A lysine, with its long hydrocarbon stem and charged tip, sits between an aspartate and an isoleucine on a helix of the energy transducer TonB from Sphingomonadales. That protein is the target here, and the binder is an antibody Fv.

Target sequence: MSSALELYRAALWRQIDAHRPRGVTMRGTAMIRFRLSPDGALIEATVSRTSGLIQLDKIALRSVRQAAPFPQAPAGIADTQLTFEIPINFR

Starting design: VH: QVQLVQSGAEVKKPGASVKVSCKASGYTFTDYLINWVRQATGQGLEWMGGMKPKNGAIGYAQKFQGRVTMTTNTAISTAYMELSSLRSEDTAVYYCVRDNPFGYVGEGKEVEIPWGQGTLVTVSS VL: QSVLTQPPSASGTPGQRVTISCSGSSSDIDFEDLSWYQQLPGTAPKLLIYSGNKRPSGVPDRFSGSKSGTSASLAIGGLQSEDEADYYCAALDDSSEDLWVFGGGTRLTVL

In silico complex, binder last:
């Protein structure tokens, strides 16, 4: 149950990472909180911890938006468990 | 309704500073970004910088780095833009613009980008 | 430097359809989140189109947007005299520290 959710979270992170725009030269980390429907649609996303730079925060949010839709949630996961917080790192 | 009301026109001499205010109403001030955009007479739009009042995230356009300071007073829902070392080419209308935090992607949500009425700053000797 | 290029002017007669292009000089510009603004003489700009092709409430459906990887287009159907204005595209440029880059603007004249 928790490992199914942990594996799901890792898959979400990999999909978001694959959609980060190229050419970003700024450095920092934004924490993004986002909520999914059971079928993997993105319902909302917000910056829960700023990188300190508006541009990086917006790029991080765009990466989550552009990665949608996500895989269907694992069976047995309640809708209240489909809120995630993931770091988006810009090295 | 959402309103952004800016301070009145200013006349400045070269070398001075100007501080333009933008009072927001009709929404939760700390939930949105505030951007500043200027327009010289007969010219296009130029982004100067912006910030999110709630978390202190900020970004200045490269052209204005070192001359511009953007601040807020959240108790009175007001944003400020201060531009120093003014030159004649800084003569422009300065706008504040409320911007959605680009990370909201929910279905059916309304997007609105309200602009202030503009503040003419004239720099002349 | 990445620049959004618009024709400096466009014209049409009432009832016609006109289009205004916006193209980028590089692939670093985010055309998926490109916006269009209308600026009537003496007024602040107003949002017409966001996310390349979506229309906010209160904007007539005769305004429409389209996008592709390095370009976008604003179309105005059923042209009216009140559409005479300056039109700007704007987007995020991933290679820049600037949040918005604006096109140079297109002055639309209704003949």
């Amino acid at each position: 149950m928790s490992s199914a959710l942990e594996l799901y979270r890792a898959a979400l992170w990999r999909q978001i990472d694959a959609h980060r725009p190229r050419g970003v030269t700024m450095r920092g980390t934004a924490m993004i909180r986002f909520r999914l429907s059971p079928d993997g649609a993105l319902i909302e996303a917000t910056v829960s911890r700023t990188s300190g730079l508006i541009q990086l925060d917006k790029i991080a949010l765009r990466s989550v938006r552009q990665a949608a839709p996500f895989p269907q949630a694992p069976a047995g996961i309640a809708d209240t468990q489909l809120t995630f917080e993931i770091p988006i790192n810009f090295r | 309704q959402v309103q952004l009301v800016q301070s009145g026109a200013e006349v400045k001499k070269p070398g001075a500073s100007v501080k333009v205010s933008c009072k927001a109403s009709g929404y939760t001030f700390t939930d949105y970004l505030i951007n500043w955009v200027r327009q010289a007479t007969g010219q296009g739009l130029e982004w100067m910088g912006g910030m999110k009042p709630k978390n202190g995230a900020i970004g200045y356009a490269q052209k204005f780095q070192g001359r511009v300071t953007m601040t807020t007073n959240t108790a009175i829902s007001t944003a400020y833009m201060e531009l120093s070392s003014l030159r004649s080419e800084d003569t422009a209308v300065y706008y504040c613009v409320r911007d959605n935090p680009f990370g909201y992607v929910g279905e059916g949500k309304e997007v609105e980008i309200p602009w202030g009425q503009g503040t003419l700053v004239t720099v002349s000797s | 430097q990445s620049v959004l290029t618009q024709p400096p002017s466009a014209s049409g007669t009432p009832g016609q359809r006109v289009t205004i292009s916006c193209s980028g000089s590089s692939s670093d510009i985010d055309f998926e989140d490109l916006s269009w603004y209308q600026q009537l003489p003496g007024t602040a700009p107003k949002l017409l189109i966001y996310s390349g092709n979506k229309r906010p409430s209160g904007v007539p459906d005769r305004f429409s947007g389209s996008k592709s990887g390095t370009s976008a287009s604003l179309a105005i159907g059923g042209l009216q005299s009140e559409d005479e204005a300056d039109y700007y595209c704007a987007a995020l440029d991933d290679s820049s520290e600037d949040l918005w880059v604006f096109g140079g603007g297109t002055r639309l004249t209704v003949l």

All structures and effects on binding described here come from computation, not experiment. Numbering is sequential along each chain. Each mutant is made from, and compared with, the best design so far, called the working design. The starting design has no reliable placement on TonB.

The first mutant, heavy-chain Val105→Arg with light-chain Asp30→Thr, Asp94→Tyr and Leu99→Gly, is predicted to weaken binding. These changes span CDR-H3, L1 and L3, but neither version docks convincingly, so contacts cannot explain the loss.

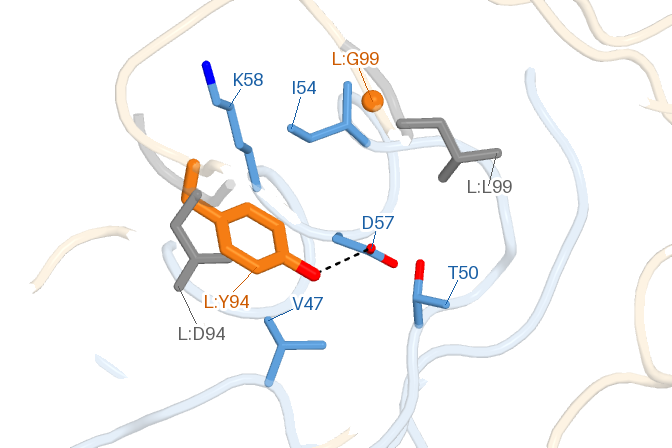
Light-chain Asp94→Tyr and Leu99→Gly near target Ile54 and Lys58, with the old binder overlaid on the new pose (old side chains gray, new orange, target blue). The close-ups each come from a single predicted structure, whose polar contacts are dashed; the text goes by what most predictions agree on, which may be fewer bonds.

With heavy-chain Gly50→Leu, Asp99→Phe, Phe102→Leu and Tyr104→Lys, predicted binding goes down. The placement remains too uncertain to interpret, and the starting design stays.

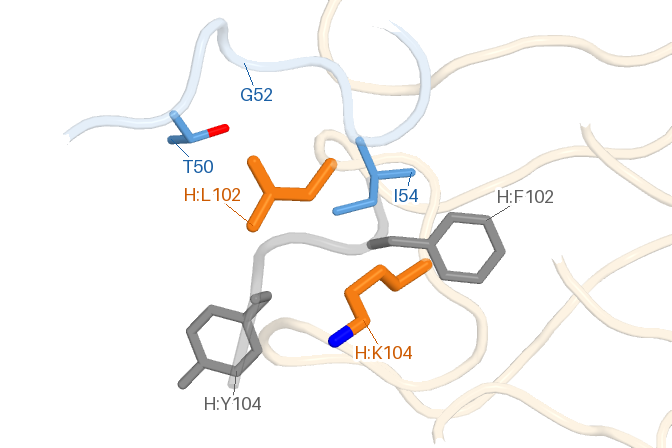
Heavy-chain Phe102→Leu and Tyr104→Lys near target Thr50, Gly52 and Ile54, with the old binder overlaid.

Heavy-chain Asp99→Asn with light-chain Asp33→Ser is a predicted downgrade. Both remove negative charge, but without a credible pose no partner can be assigned to either. Neither is kept.

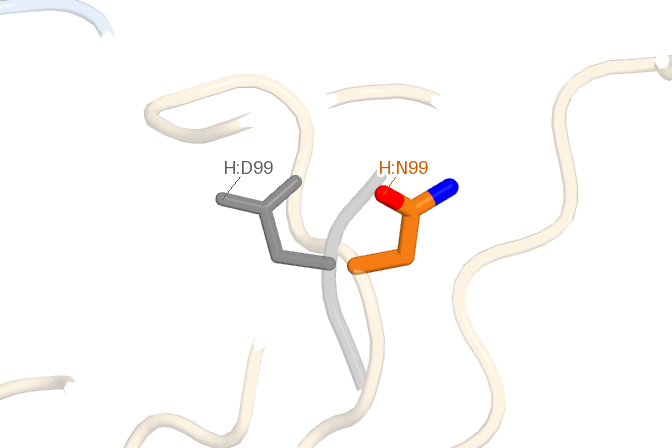
Heavy-chain Asp99→Asn, with the old binder overlaid and no target residue close enough to draw.

Relative to the working design, heavy-chain Phe102→Leu with Gly103→Ser is expected to bind far better. A definite pose emerges. In CDR-H3, Leu102 rests against target Val47, Asp57 and Lys58, while its backbone hydrogen-bonds to Thr46 and the backbone of Val47. Heavy-chain Ser103 lies against target Thr46. Leucine seems to fit between strand and helix, and serine may steady the loop, though the same leucine did not rescue the second mutant. This becomes the working design.

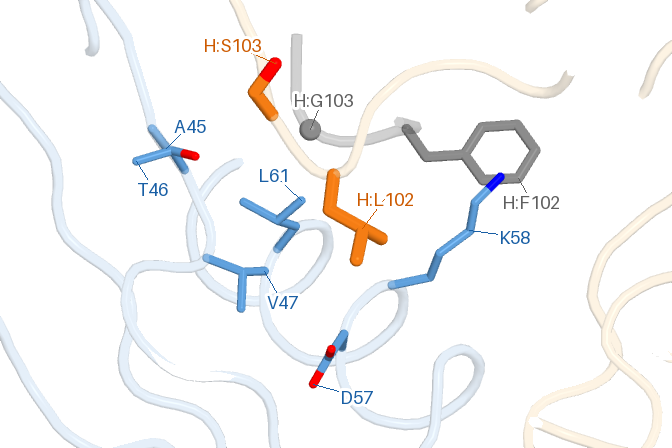
Heavy-chain Phe102→Leu and Gly103→Ser near target Thr46, Val47, Asp57 and Lys58, with the old binder overlaid.

Combining heavy-chain Ile58→Thr and Pro101→Phe with light-chain Asp94→Tyr and Glu97→Arg strengthens modelled binding. Heavy-chain Phe101 reaches target Lys58, where proline had no lasting contact. Light-chain Tyr94 trades a salt bridge to target Arg62 for a hydrogen bond and added packing against Ile59 and Arg62. These rings plausibly outweigh the losses: heavy-chain position 58 gives up backbone hydrogen bonds to target Gly52 and Ile54, and light-chain position 97 leaves target Met26. All four mutations carry forward.

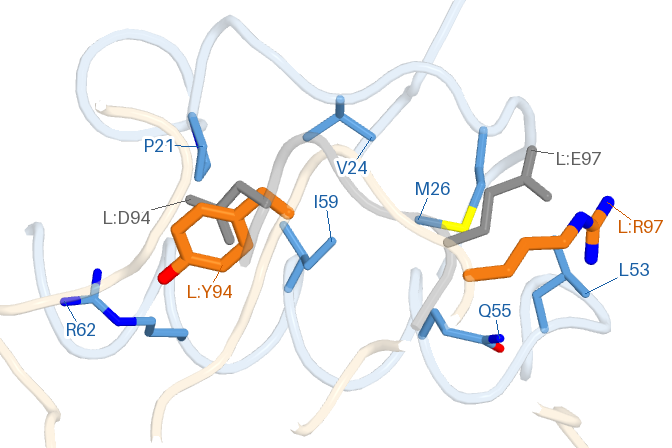
Light-chain Asp94→Tyr and Glu97→Arg with target Pro21, Met26, Gln55, Ile59 and Arg62.

With heavy-chain Phe101→Gln and light-chain Leu99→Gln, predicted binding falls steeply. Both original side chains lean on target Lys58, and neither glutamine does, although light-chain Gln99 meets target Ile54 and Gln55. Polar amides are probably poor cover for the lysine's stem, and the mutant is dropped.

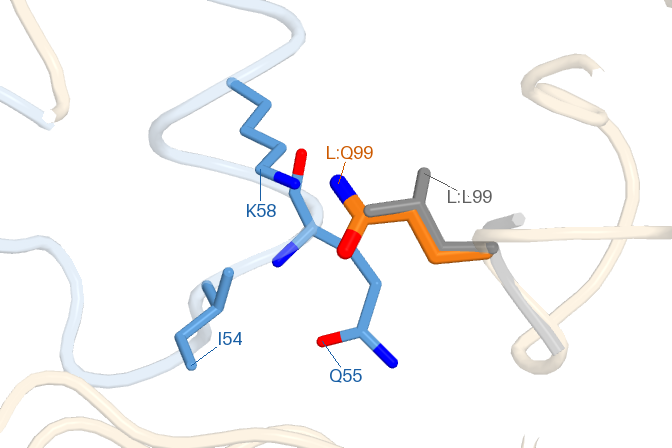
Light-chain Leu99→Gln with target Ile54, Gln55 and Lys58.

Think of heavy-chain Glu107→Asp with light-chain Leu92→Phe as a predicted upgrade. Light-chain position 92 touches target Lys58 before and after, while heavy-chain position 107 has no persistent partner. Elsewhere, light-chain Asp33 gains a salt bridge to that lysine, heavy-chain Asn55 meets target Thr50, and light-chain Asp30 loses packing against target Arg62. The larger ring may help settle the lysine beside its countercharge, though its effect is not isolated. Both mutations join the working design.

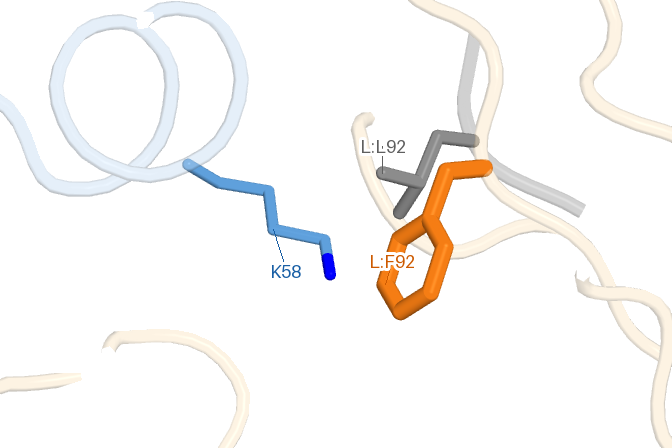
Light-chain Leu92→Phe beside target Lys58.

The mutant with light-chain Asp30→Asn and Ser95→Tyr is expected to bind about as well as the working design. Asn30 replaces a salt bridge to target Arg62 with a hydrogen bond and packing, and the new tyrosine reaches target Pro21 and Arg22. However, light-chain Tyr94 loses target Pro21, and light-chain Asp33 its salt bridge. Gains and losses apparently cancel, and neither mutation is kept.

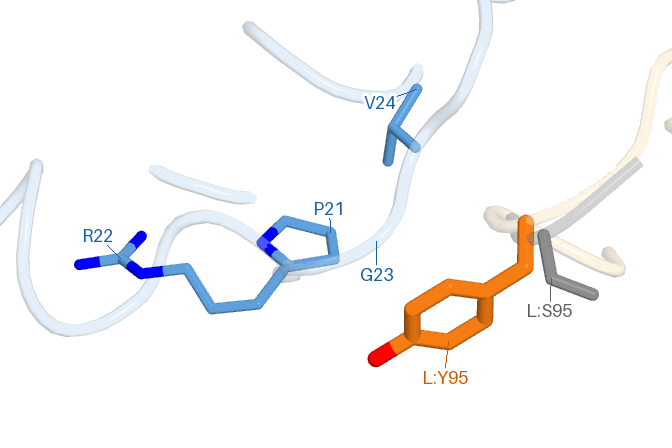
Light-chain Ser95→Tyr along target Pro21, Arg22, Gly23 and Val24.

Heavy-chain Tyr104→Gly with light-chain Ser96→Tyr greatly weakens predicted binding, and the pose becomes unreliable. Heavy-chain Tyr104 ordinarily lies across target Leu42, Glu44 and Arg65 and pairs with the backbone of Ala45, whereas light-chain Ser96 only grazes target Met26. Losing the heavy-chain ring is the likelier cause, though new bulk in the light chain may contribute. The working design stands.

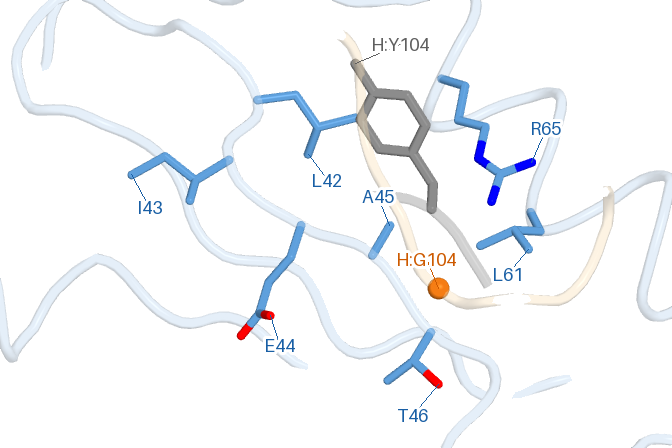
Heavy-chain Tyr104→Gly with target Leu42, Glu44, Ala45 and Arg65.

With heavy-chain Leu33→Met and Phe101→Met, computed binding stays about level. The methionines preserve packing against target Ile54 and Lys58 respectively, and the backbone of the second hydrogen-bonds to that lysine. Flexible nonpolar side chains seem adequate substitutes, but they are not adopted.

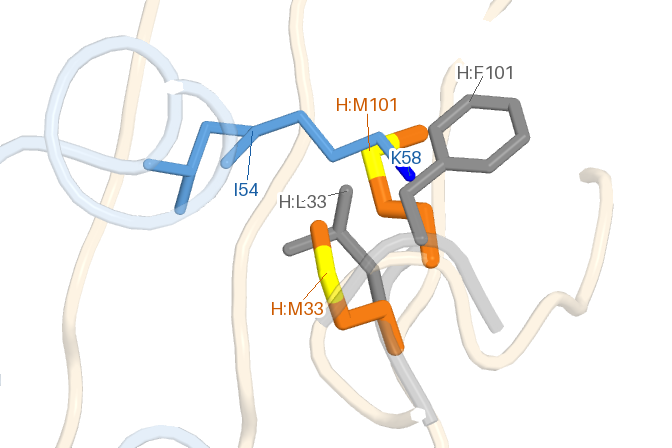
Heavy-chain Leu33→Met and Phe101→Met with target Ile54 and Lys58.

Light-chain Phe92→Leu with Leu99→Pro amounts to a large predicted downgrade. Leu92 still touches target Lys58, but the proline retains only target Gln55, and light-chain Asp33 loses its salt bridge. The enclosure around the lysine seems to loosen, and proline may also distort CDR-L3. Both are discarded.

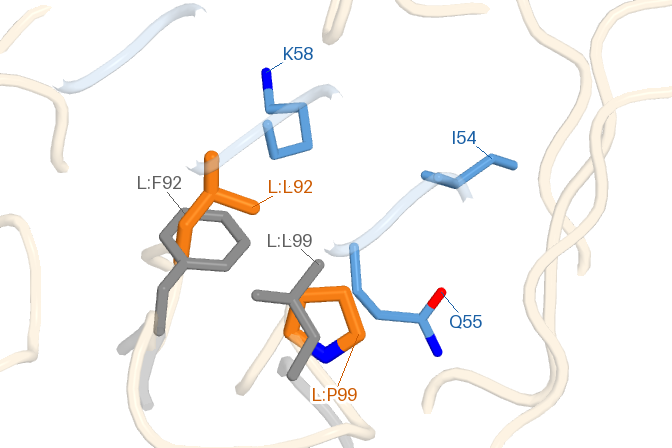
Light-chain Phe92→Leu and Leu99→Pro with target Ile54, Gln55 and Lys58.

Against the working design, heavy-chain Gly59→Asp, Phe101→Leu and Leu102→Val with light-chain Phe92→Leu is expected to bind far worse. The pose shifts, and the last three positions all leave target Lys58. CDR-H2 loses its packing against target Thr50 and its backbone pairing with Ile54. New contacts, including a salt bridge from heavy-chain Asp99 to the lysine, do not compensate, which suggests that charge pairing cannot replace nonpolar cover. The mutant is set aside.

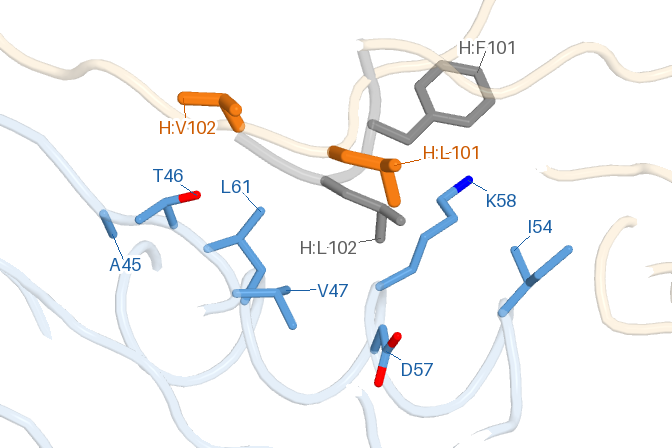
Heavy-chain Phe101→Leu and Leu102→Val with target Thr46, Val47, Lys58 and Leu61.

Heavy-chain Ala57→Gly and Phe101→Asn with light-chain Phe92→Trp and Tyr94→Asp weaken modelled binding. Heavy-chain Gly57 and Asn101 merely brush target Thr50 and Lys58, where their predecessors sit snugly. Light-chain Trp92 keeps the lysine contact, while light-chain Asp94 regains the salt bridge to target Arg62 but loses Pro21. Thinner packing is a plausible cause, and nothing carries forward.

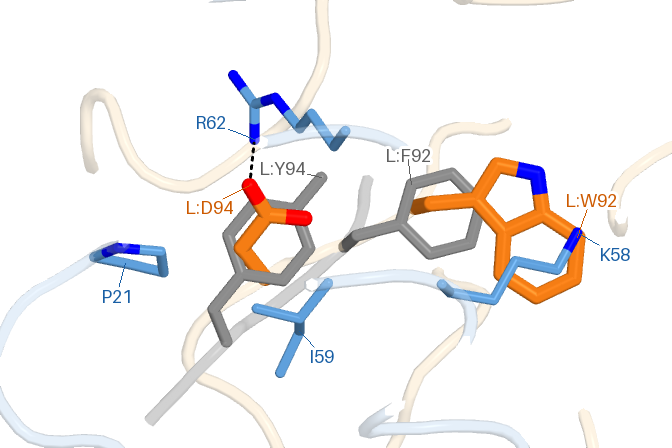
Light-chain Phe92→Trp and Tyr94→Asp with target Pro21, Lys58, Ile59 and Arg62.

With heavy-chain Ser103→Arg and Tyr104→Phe, predicted binding hardly moves. Phenylalanine reproduces the tyrosine's contacts, suggesting that the hydroxyl is dispensable. Arginine adds a salt bridge to target Glu44 and packing against Thr46, perhaps offset by the cost of desolvating and ordering it. The working design is unchanged.

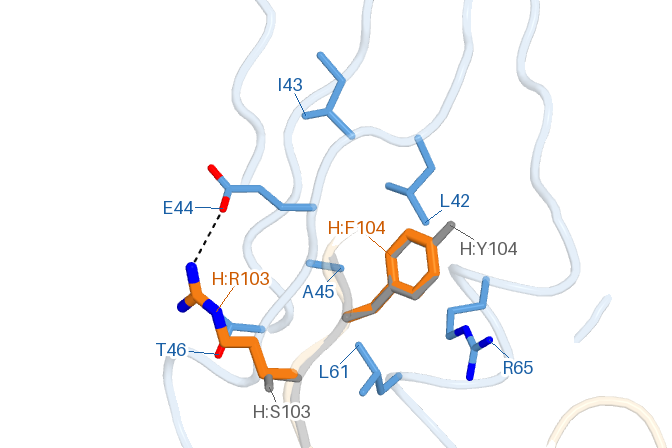
Heavy-chain Ser103→Arg and Tyr104→Phe with target Leu42, Glu44, Thr46 and Arg65.

Think of heavy-chain Thr58→Leu with Gly59→Tyr as a severe predicted downgrade. In the working design, heavy-chain Thr58 now pairs with the backbone of target Ile54; leucine makes no stable contact. The tyrosine reaches that isoleucine, but heavy-chain Asn55 and Ala57 lose target Thr50. Added bulk probably displaces CDR-H2, at a cost that new hydrogen bonds elsewhere do not repay. Neither mutation is kept.

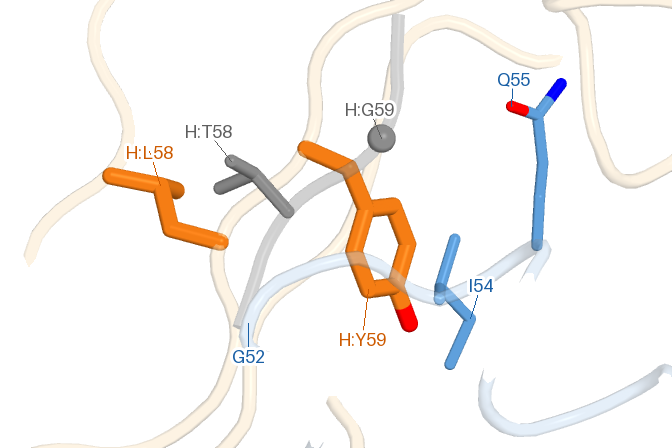
Heavy-chain Thr58→Leu and Gly59→Tyr with target Gly52, Ile54 and Gln55.

The best design overall is the seventh mutant, carrying heavy-chain Ile58→Thr, Pro101→Phe, Phe102→Leu, Gly103→Ser and Glu107→Asp, and light-chain Leu92→Phe, Asp94→Tyr and Glu97→Arg. It is predicted to bind far better than the start, with moderate confidence in its interface.

Final design: VH: QVQLVQSGAEVKKPGASVKVSCKASGYTFTDYLINWVRQATGQGLEWMGGMKPKNGATGYAQKFQGRVTMTTNTAISTAYMELSSLRSEDTAVYYCVRDNFLSYVGDGKEVEIPWGQGTLVTVSS VL: QSVLTQPPSASGTPGQRVTISCSGSSSDIDFEDLSWYQQLPGTAPKLLIYSGNKRPSGVPDRFSGSKSGTSASLAIGGLQSEDEADYYCAAFDYSSRDLWVFGGGTRLTVL

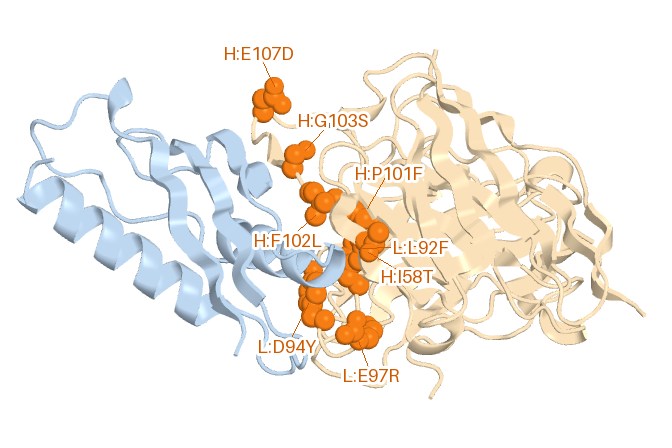
The final complex, with TonB pale blue, the binder pale orange and side chains that differ from the start as orange spheres.

The predictions favor a binder that surrounds target Lys58 with nonpolar side chains: phenylalanine or methionine at heavy-chain 101, leucine at heavy-chain 102, and light-chain Phe92 and Leu99, with light-chain Asp33 supplying the countercharge. They also favor an aromatic ring at heavy-chain 104, where CDR-H3 pairs with the target strand at Ile43 and Ala45, and light-chain Tyr94 against target Pro21, Ile59 and Arg62. Because the mutations come in groups, each preference is an inference. On that evidence, the changes to avoid are polar amides or proline in the lysine's nonpolar cover, glycine at heavy-chain 104, added bulk at heavy-chain 58 and 59 together, and salt bridges gained at the expense of packing.